User: The target is a YafO family toxin from a Pseudomonas type II toxin-antitoxin system: MQVDVHPDLESALGSDKATFVTRFCDWKKGDEFGSYFFGKNGGYRTPTLDFPQSQLMHVHLVPLHDVKQLGIWNRLSDRRSRKTSNRVLIYAERSSTQYLLIDILEEADDPHTIANMTTQEDKDMMYAYAAIANCYIESGDILIID

The starting design is an antibody Fv: VH: EVQLVQSGPELKKPGASVKVSCKASGYTDTNPYLNWVRQAPGQGLEWMGWIDTNEGDFTYADDFKGRFVFSLDTSVSTAYLQISSLKAEDTAVYYCERGDDLDNWGQGTLVTVSS VL: DIQVTQSPSSLSASVGDRVTITCITSTDIYSNLNWYQQKPGKVPKLLISGASDLEPGVPSRFSGSGSGTDFTLTISSLQPEDVATYYCLQGYRGLFTFGQGTKVEIK

Predicted starting complex, target first:
């Protein structure tokens, strides 16, 4: 399994990168609902990608700062139910064995509001993620957008 | 704690449509899934599916794919269940539910379909 | 879809009797099974979550046990106010299936 990390995300993760990538790999190889660190997983309906069988992917992450959400997350994790949070990994799937981790939207970023794309700033951010995903799916290259 | 208030009873003829509403009020610290559950008179509970009130994606149980449509109007904190081409067998109480454990139920909406 | 078989469909017992209701699932759902009580004209009430976790305010005569595919709700000493229909619910992977229900009556 090949898991690439966008340079901007790599900088944000720092020394945590290796552990995060290992957890992502374990999650993708294992039972989708058996990971403590990853919850609800799916593709965004918008923006659409250039490839009809592909979506810009996201997965909810264990909360870091929202104590109430963390409590709910822990209960749902114990039950192997679908967990949700306001902390999200944006990623691209080129194949079942090749992924690009694009960005993490933290609790303070309000990722579900961004994904609704109601403001021009939110649209620009989501279309930038789509551009990175399209490039990676097409060629395996990692597009850098400032 | 979130409170769920559903629209009133509906009497319909076969072939008509109905739209049941479920309005949420109050503060919620639960997961965002709003479930729909059906109970025909004298019968058991049937899970129909859920809609994610944050992201708008949804899942229908197999028996409810087709004539049953979930939707949201986030501006008024209201979820909807629309049933088209009503049949007599659609006569039931329809519950909305939102909670970590299916533990926070609306009061139910009786839909009666008779010719 | 995960199938749930609840038994019995009805039972009649005396006050003070021990009552057991079972649910069997078609696949391993670990501990993701809840028990509900519904009285006529009322919304369902959660009694047990996570197979065995008693909800706040629920009398201690109610207990749940089991994991995997076989689950049991027990009422250790049936009371008149326990006349209701009981349902199990599996919620593995965020998809739900109710058992068909068990109607409990006092004879």
């Amino acid at each position: 399994m090949q898991v690439d990390v966008h340079p901007d995300l790599e900088s944000a993760l720092g020394s945590d990168k290796a552990t995060f990538v290992t957890r992502f790999c374990d999650w993708k190889k294992g039972d989708e609902f058996g990971s403590y660190f990853f919850g609800k997983n799916g593709g965004y309906r918008t923006p659409t990608l250039d490839f009809p069988q592909s979506q810009l992917m996201h997965v909810h992450l264990v909360p870091l700062h929202d104590v109430k959400q963390l409590g709910i997350w822990n209960r749902l994790s114990d039950r192997r139910s679908r967990k949700t949070s306001n902390r999200v990994l944006i990623y691209a799937e080129r194949s079942s064995t090749q992924y690009l981790l694009i960005d993490i939207l933290e609790e303070a970023d309000d990722p579900h509001t961004i994904a609704n794309m109601t403001t021009q700033e939110d649209k620009d951010m989501m279309y930038a993620y789509a551009a990175i995903a399209n490039c990676y799916i097409e060629s395996g290259d990692i597009l850098i957008i400032d | 704690e979130v409170q769920l208030v559903q629209s009133g009873p509906e009497l319909k003829k076969p072939g008509a449509s109905v739209k049941v509403s479920c309005k949420a009020s109050g503060y919620t610290d639960t997961n965002p899934y709003l479930n729909w559950v059906r109970q025909a008179p004298g019968q058991g509970l049937e899970w129909m599916g859920w809609i994610d009130t944050n992201e708008g994606d949804f899942t229908y149980a197999d028996d409810f794919k087709g004539r049953f449509v979930f939707s949201l109007d986030t501006s008024v904190s209201t979820a909807y269940l629309q049933i088209s081409s009503l049949k007599a067998e659609d006569t039931a109480v329809y519950y909305c539910e939102r909670g970590d454990d299916l533990d926070n139920w609306g009061q139910g909406t009786l839909v009666t379909v008779s010719s | 879809d995960i199938q749930v078989t609840q038994s019995p469909s009805s039972l009649s017992a005396s006050v003070g009797d021990r009552v057991t209701i079972t649910c069997i699932t078609s696949t391993d759902i670990y501990s993701n099974l809840n028990w509900y009580q519904q009285k006529p004209g009322k919304v369902p009430k959660l009694l047990i979550s996570g197979a065995s976790d008693l909800e706040p305010g629920v009398p201690s005569r109610f207990s749940g046990s089991g994991s995997g595919t076989d689950f049991t709700l027990t009422i250790s000493s049936l009371q008149p106010e326990d006349v209701a229909t009981y349902y199990c619910l599996q919620g593995y992977r965020g998809l739900f299936t109710f058992g068909q229900g068990t109607k409990v009556e006092i004879k």

How does it sit on the target?

Reply: All structures and outcomes here are computed, so experiments might show something different. Numbering runs sequentially along each chain.

Heavy-chain D52, E55 and D57 form salt bridges with target K40. Heavy-chain D100 and D101 pair with target R75, and the latter also with R79. Heavy-chain P32, Y33 and W50 cover target R82 and T84. Light-chain Y30, N32, S49, Y92 and R93 meet a patch formed by target D31, F33, R79 and R80.

User: The first round is heavy-chain Y to A at position 27, where the tyrosine grazes target K68. Where does the variant land relative to the start?

Reply: On par in the predictions, so the start remains the baseline. Alanine makes no lasting contact, and the ring seems to add little in this design.

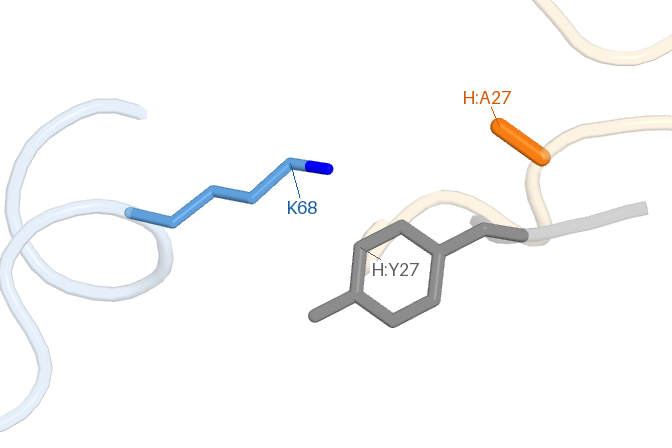
Heavy-chain Y to A at position 27 is shown near target K68, with the old side chain gray, the new one orange and the target blue. Dashes in these pictures mark polar contacts in a single prediction; the description keeps to bonds found in a majority of the models.

User: Next come heavy-chain N to A at position 31 and D to G at position 57. The asparagine brushes target I72, L76 and T84, and the aspartate pairs with target K40. Better, worse or a tie?

Reply: Far worse, as modelled, with no reliable placement on the target. Losing a charge beside target K40 may matter, but either mutation could be responsible.

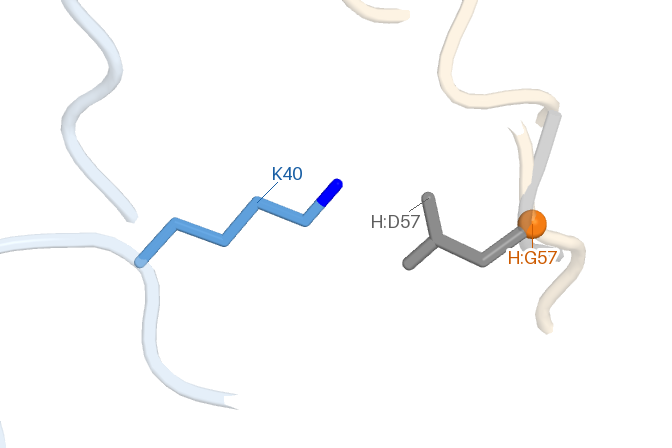
Heavy-chain D to G at position 57 is overlaid on the earlier pose beside target K40.

User: Take heavy-chain N to Y at position 31, replacing that same asparagine, with Y to D at position 33, whose ring rests against target R82 and T84. Is this a poorer binder?

Reply: Yes, it is predicted to be much poorer, and its pose is uncertain. Aspartate probably cannot replace the ring's broad packing surface, though the added tyrosine could also interfere.

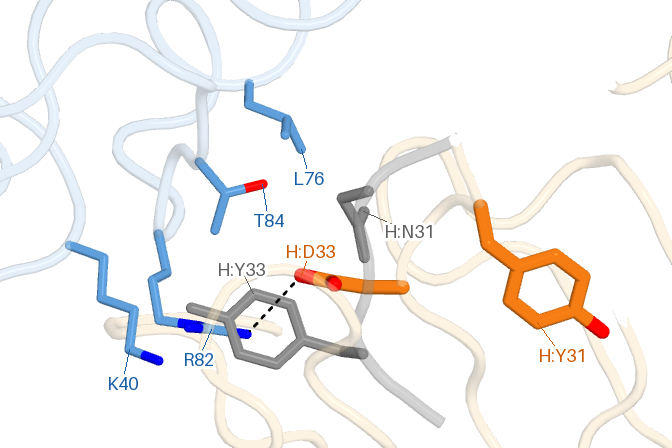
Heavy-chain N to Y at position 31 and Y to D at position 33 appear with target K40, L76, R82 and T84.

User: Now heavy-chain D to S at position 101 joins light-chain Y to F at position 92. The aspartate bridges target R75 and R79, while the tyrosine hydrogen-bonds to target D31 and lies against R80. Does the pair favour binding or disfavour it?

Reply: It strongly disfavours predicted binding, and no dependable pose emerges. Removing both a charge and a hydroxyl plausibly costs polar contacts, in unknown shares.

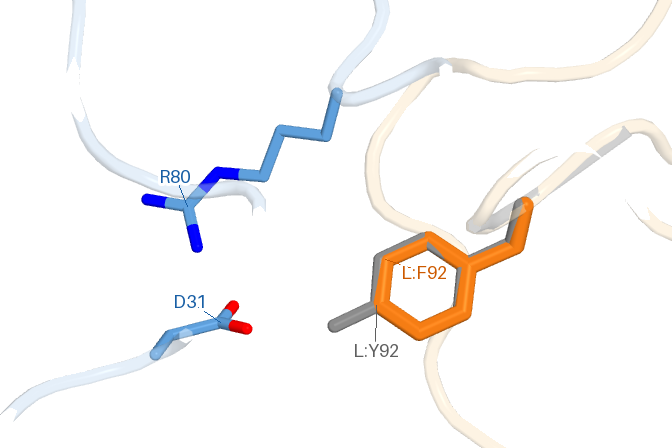
Light-chain Y to F at position 92 is overlaid on the earlier pose near target D31 and R80.

User: What happens to binding with light-chain G to Y at position 50, where glycine just reaches target R79?

Reply: It is expected to rise, and this becomes the baseline. Tyrosine lies against target D78 and R79 and hydrogen-bonds to the D78 backbone, probably filling unused space. Elsewhere, hydrogen bonds appear between the heavy-chain D29 backbone and target R75, and between heavy-chain Y33 and the target R82 backbone, while heavy-chain N54 loses its packing against target H112.

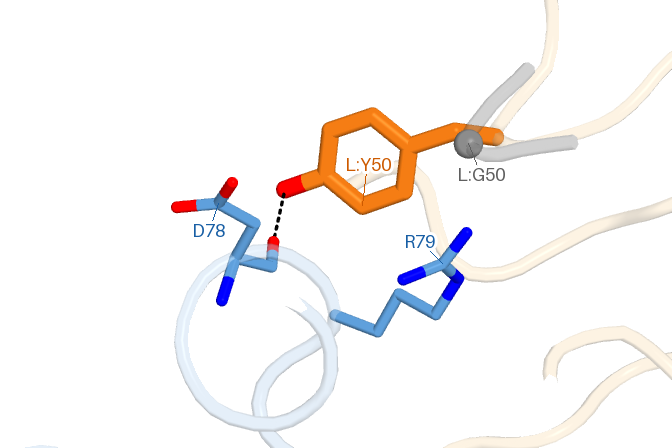
Light-chain G to Y at position 50 is shown with target D78 and R79.

User: Consider heavy-chain P to L at position 32 with light-chain L to F at position 95. The proline sits against target T84, and the old leucine skims target R82. Where does this land?

Reply: Far below the baseline, by prediction. Neither new residue holds a contact, and the pose shifts. Some contacts form elsewhere, but both recently gained hydrogen bonds go, as does the salt bridge from heavy-chain D101 to target R79. Altered loop shapes may be the cause.

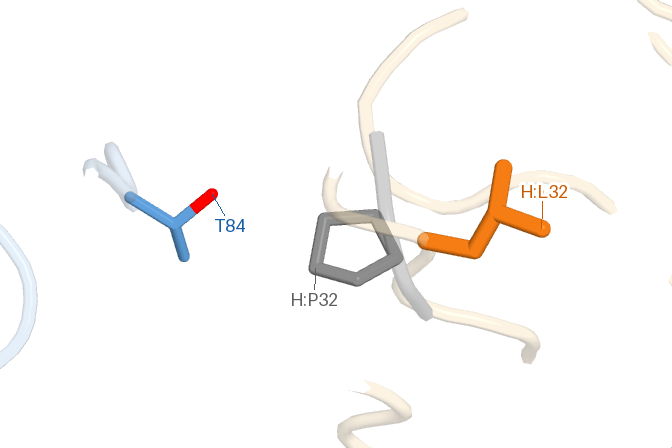
Heavy-chain P to L at position 32 appears beside target T84.

User: How would you tag heavy-chain T to N at position 30, where threonine lightly touches target I72 and R75: better, worse or tie?

Reply: Worse, as computed. Asparagine packs against target I72, but the same two hydrogen bonds from heavy-chain D29 and Y33 disappear. The branched threonine may support this loop better.

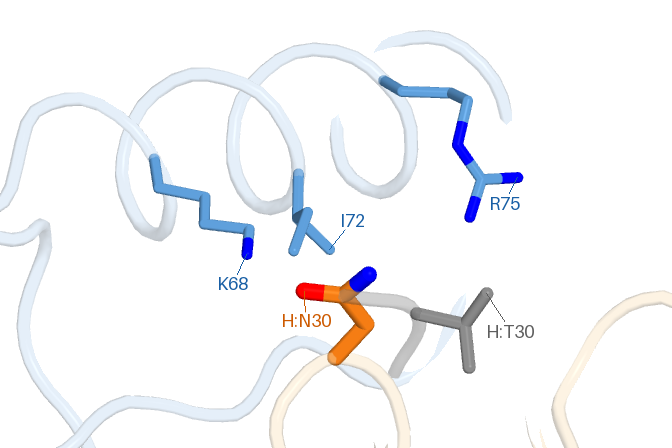
Heavy-chain T to N at position 30 is shown with target K68, I72 and R75.

User: Next are heavy-chain D to Y at position 29 and light-chain Y to S at position 30. The aspartate's backbone bonds to target R75, and the old tyrosine leans on target R80. Is binding poorer?

Reply: Yes, far poorer in the predictions, with no trustworthy pose. Added bulk in one loop or lost packing in the other could explain it.

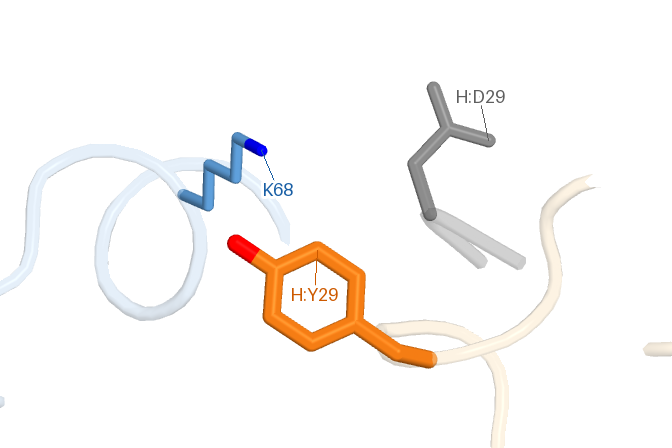
Heavy-chain D to Y at position 29 is overlaid on the earlier pose near target K68.

User: Try heavy-chain Y to V at position 33 and E to D at position 55. The tyrosine contacts target R82 and T84. The glutamate pairs with target K40, hydrogen-bonds to H58 and H60, and rests against H112. Is binding favoured or disfavoured?

Reply: Heavily disfavoured, as modelled, despite new contacts with target R45. Valine has no stable contact, and aspartate keeps only the bridge to target K40. Both replacements may simply be too short.

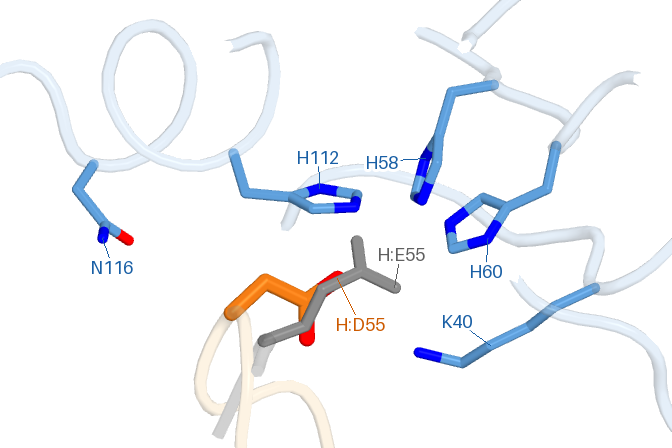
Heavy-chain E to D at position 55 appears among target K40, H58, H60 and H112.

User: Now take heavy-chain Y to P at position 33, removing that same ring, with light-chain R to K at position 93. The arginine pairs with target D31, lies against F33 and uses its backbone to bond to R80 and R82. What happens to binding?

Reply: It is predicted to fall sharply, leaving the pose unresolved. Proline may distort its loop, and lysine keeps the charge but lacks arginine's flat, multiply bonding tip.

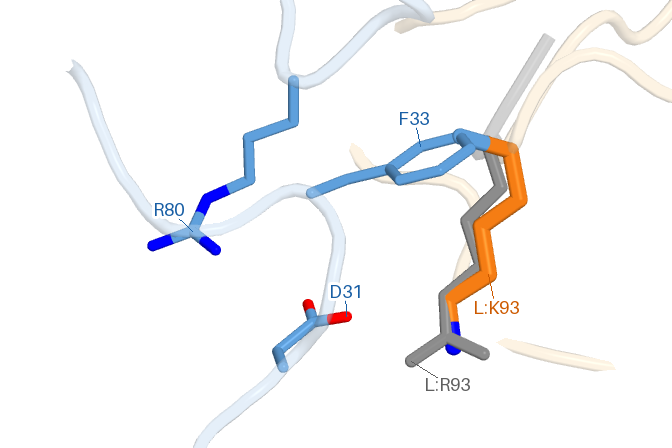
Light-chain R to K at position 93 is shown with target D31, F33 and R80.

User: Where does heavy-chain D to E at position 57 with light-chain Y to R at position 30 land? The old residues contact target K40 and R80, respectively.

Reply: Far below the baseline in predicted binding, without a convincing placement. Arginine may be repelled by target R80, and the longer glutamate may fit poorly, but their effects cannot be separated.

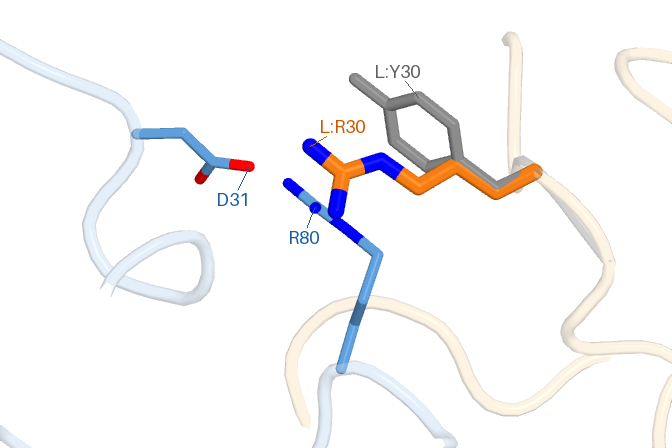
Light-chain Y to R at position 30 is overlaid on the earlier pose near target D31 and R80.

User: Heavy-chain Y to F at position 27 changes the tyrosine that grazes target K68. Better, worse or a tie?

Reply: Far worse, by prediction. Phenylalanine makes no persistent contact, and the hydrogen bonds from heavy-chain D29 and Y33 vanish. Since alanine ties on the earlier baseline, the contacts do not explain so large a drop.

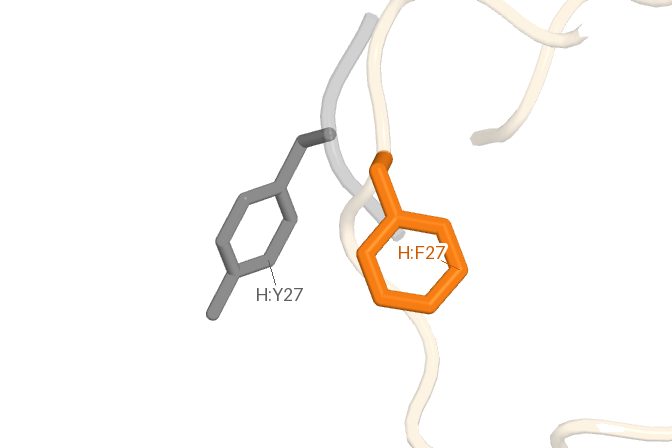
Heavy-chain Y to F at position 27 is shown with the old binder overlaid on the new pose.

User: Next are heavy-chain N to F at position 31 and light-chain Y to G at position 50. The asparagine now rests against target L76, and the tyrosine against target D78 and R79. Is this a poorer binder?

Reply: No, it is a better predicted binder and becomes the baseline. Phenylalanine brushes target I72 and L76, and glycine skims R79. Heavy-chain D100 gains packing against target I72, and light-chain S49 and G91 bond to target R79 and S81, although the heavy-chain D29 and Y33 bonds go.

With glycine restored, phenylalanine is the only difference from the start, so it accounts for the gain over that design. It may suit the hydrophobic patch, though such light contact is thin evidence.

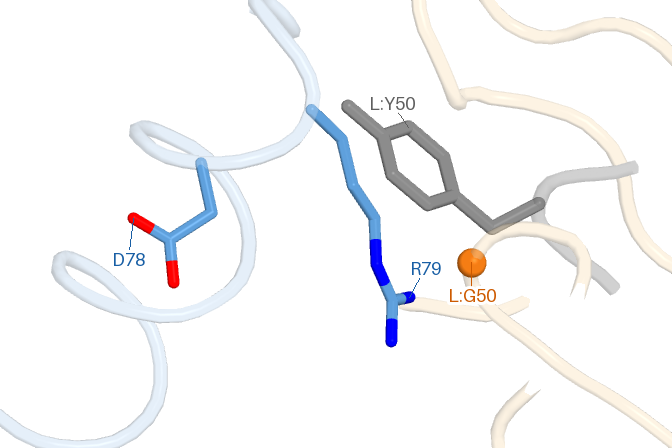
Light-chain Y to G at position 50 appears with target D78 and R79.

User: Consider light-chain Y to Q at position 92 and G to A at position 94. The tyrosine packs against target R80, and the glycine grazes target S81 and R82. Does this favour binding or disfavour it?

Reply: It greatly disfavours modelled binding. Both replacements make only glancing contact. Heavy-chain W50 loses its packing against target R82, and light-chain G91 and R93 lose backbone bonds to target S81 and R80. The loop may need the ring, glycine's flexibility or both.

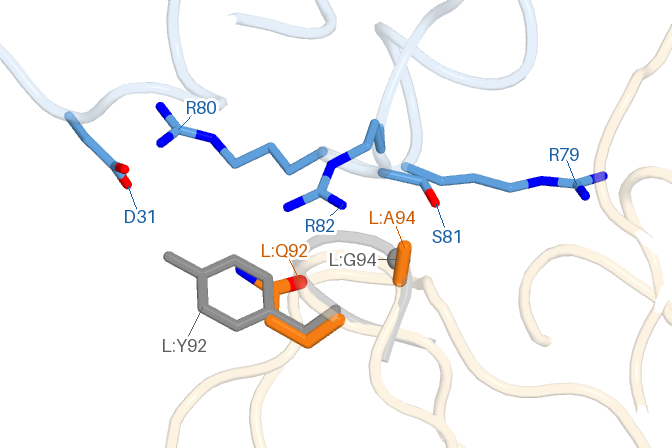
Light-chain Y to Q at position 92 and G to A at position 94 appear with target D31 and R79 through R82.

User: What happens with heavy-chain T to N at position 30 plus light-chain D to I at position 53? The threonine now skims target D66, K68, Q69 and I72, and the aspartate pairs with target R79.

Reply: Binding is expected to drop steeply, and no pose is reliable. This asparagine is unfavourable alone on an earlier baseline, and losing a salt bridge probably adds to the cost.

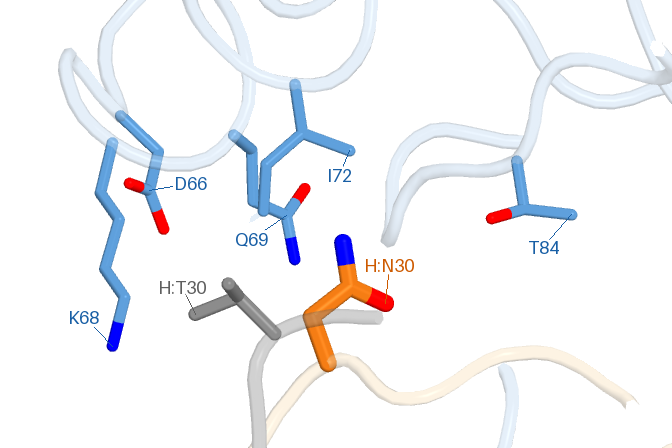
Heavy-chain T to N at position 30 is shown with target D66, K68, Q69 and I72.

User: Take light-chain S to N at position 31 and F to Y at position 96. The serine brushes target R79, and the phenylalanine has no lasting contact. Where does this land?

Reply: Above the baseline in the predictions, so both mutations are kept. Asparagine grazes target D78 and R79, and tyrosine just reaches target S81, which loses its bond to light-chain G91. These faint contacts do not explain the gain or single out either mutation.

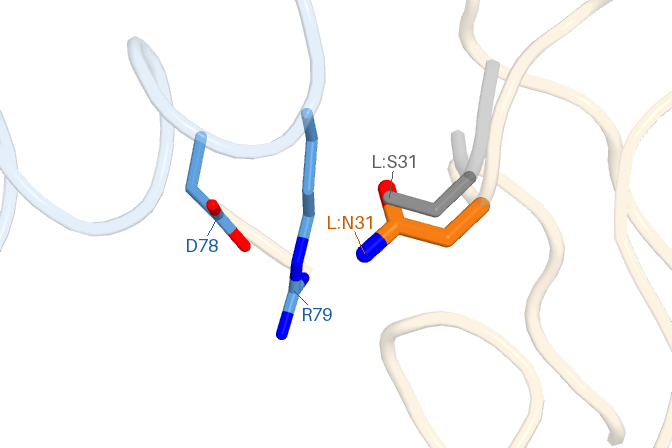
Light-chain S to N at position 31 appears beside target D78 and R79.

User: Which design comes out best overall?

Reply: The one carrying heavy-chain F31 with light-chain N31 and Y96. It is predicted to bind far better than the start, with a confidently modelled interface in which heavy-chain F31 packs against target L76.

Its sequence is: VH: EVQLVQSGPELKKPGASVKVSCKASGYTDTFPYLNWVRQAPGQGLEWMGWIDTNEGDFTYADDFKGRFVFSLDTSVSTAYLQISSLKAEDTAVYYCERGDDLDNWGQGTLVTVSS VL: DIQVTQSPSSLSASVGDRVTITCITSTDIYNNLNWYQQKPGKVPKLLISGASDLEPGVPSRFSGSGSGTDFTLTISSLQPEDVATYYCLQGYRGLYTFGQGTKVEIK

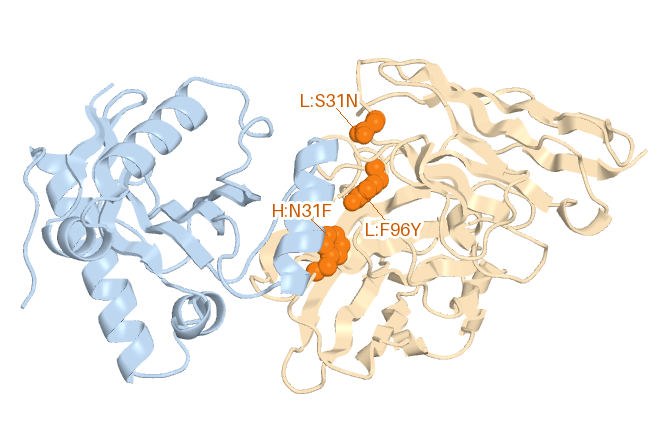
The whole complex shows the target in pale blue, the binder in pale orange and the side chains changed from the start as orange spheres.

User: What does this target want from a binder?

Reply: The predictions favour acidic side chains facing its basic surface: heavy-chain D52, E55 and D57 around target K40, and heavy-chain D100 and D101 at target R75 and R79. Heavy-chain E55 also has the length to reach target H58 and H60. Light-chain R93 supplies the opposite charge for target D31.

They also favour aromatic packing, with heavy-chain Y33 and W50 against target R82, light-chain Y30 and Y92 against target R80, and heavy-chain F31 against target L76. Light-chain N31 and Y96 are favoured as a pair. Light-chain Y50 helps alone but is untested alongside heavy-chain F31.

They disfavour heavy-chain N30 and F27, each tried singly. Other warnings come from paired mutations and are less certain by position: avoid stripping the acids, shrinking the contact rings, placing positive charge beside target R80, or replacing likely loop-shaping residues such as heavy-chain P32 and light-chain G94.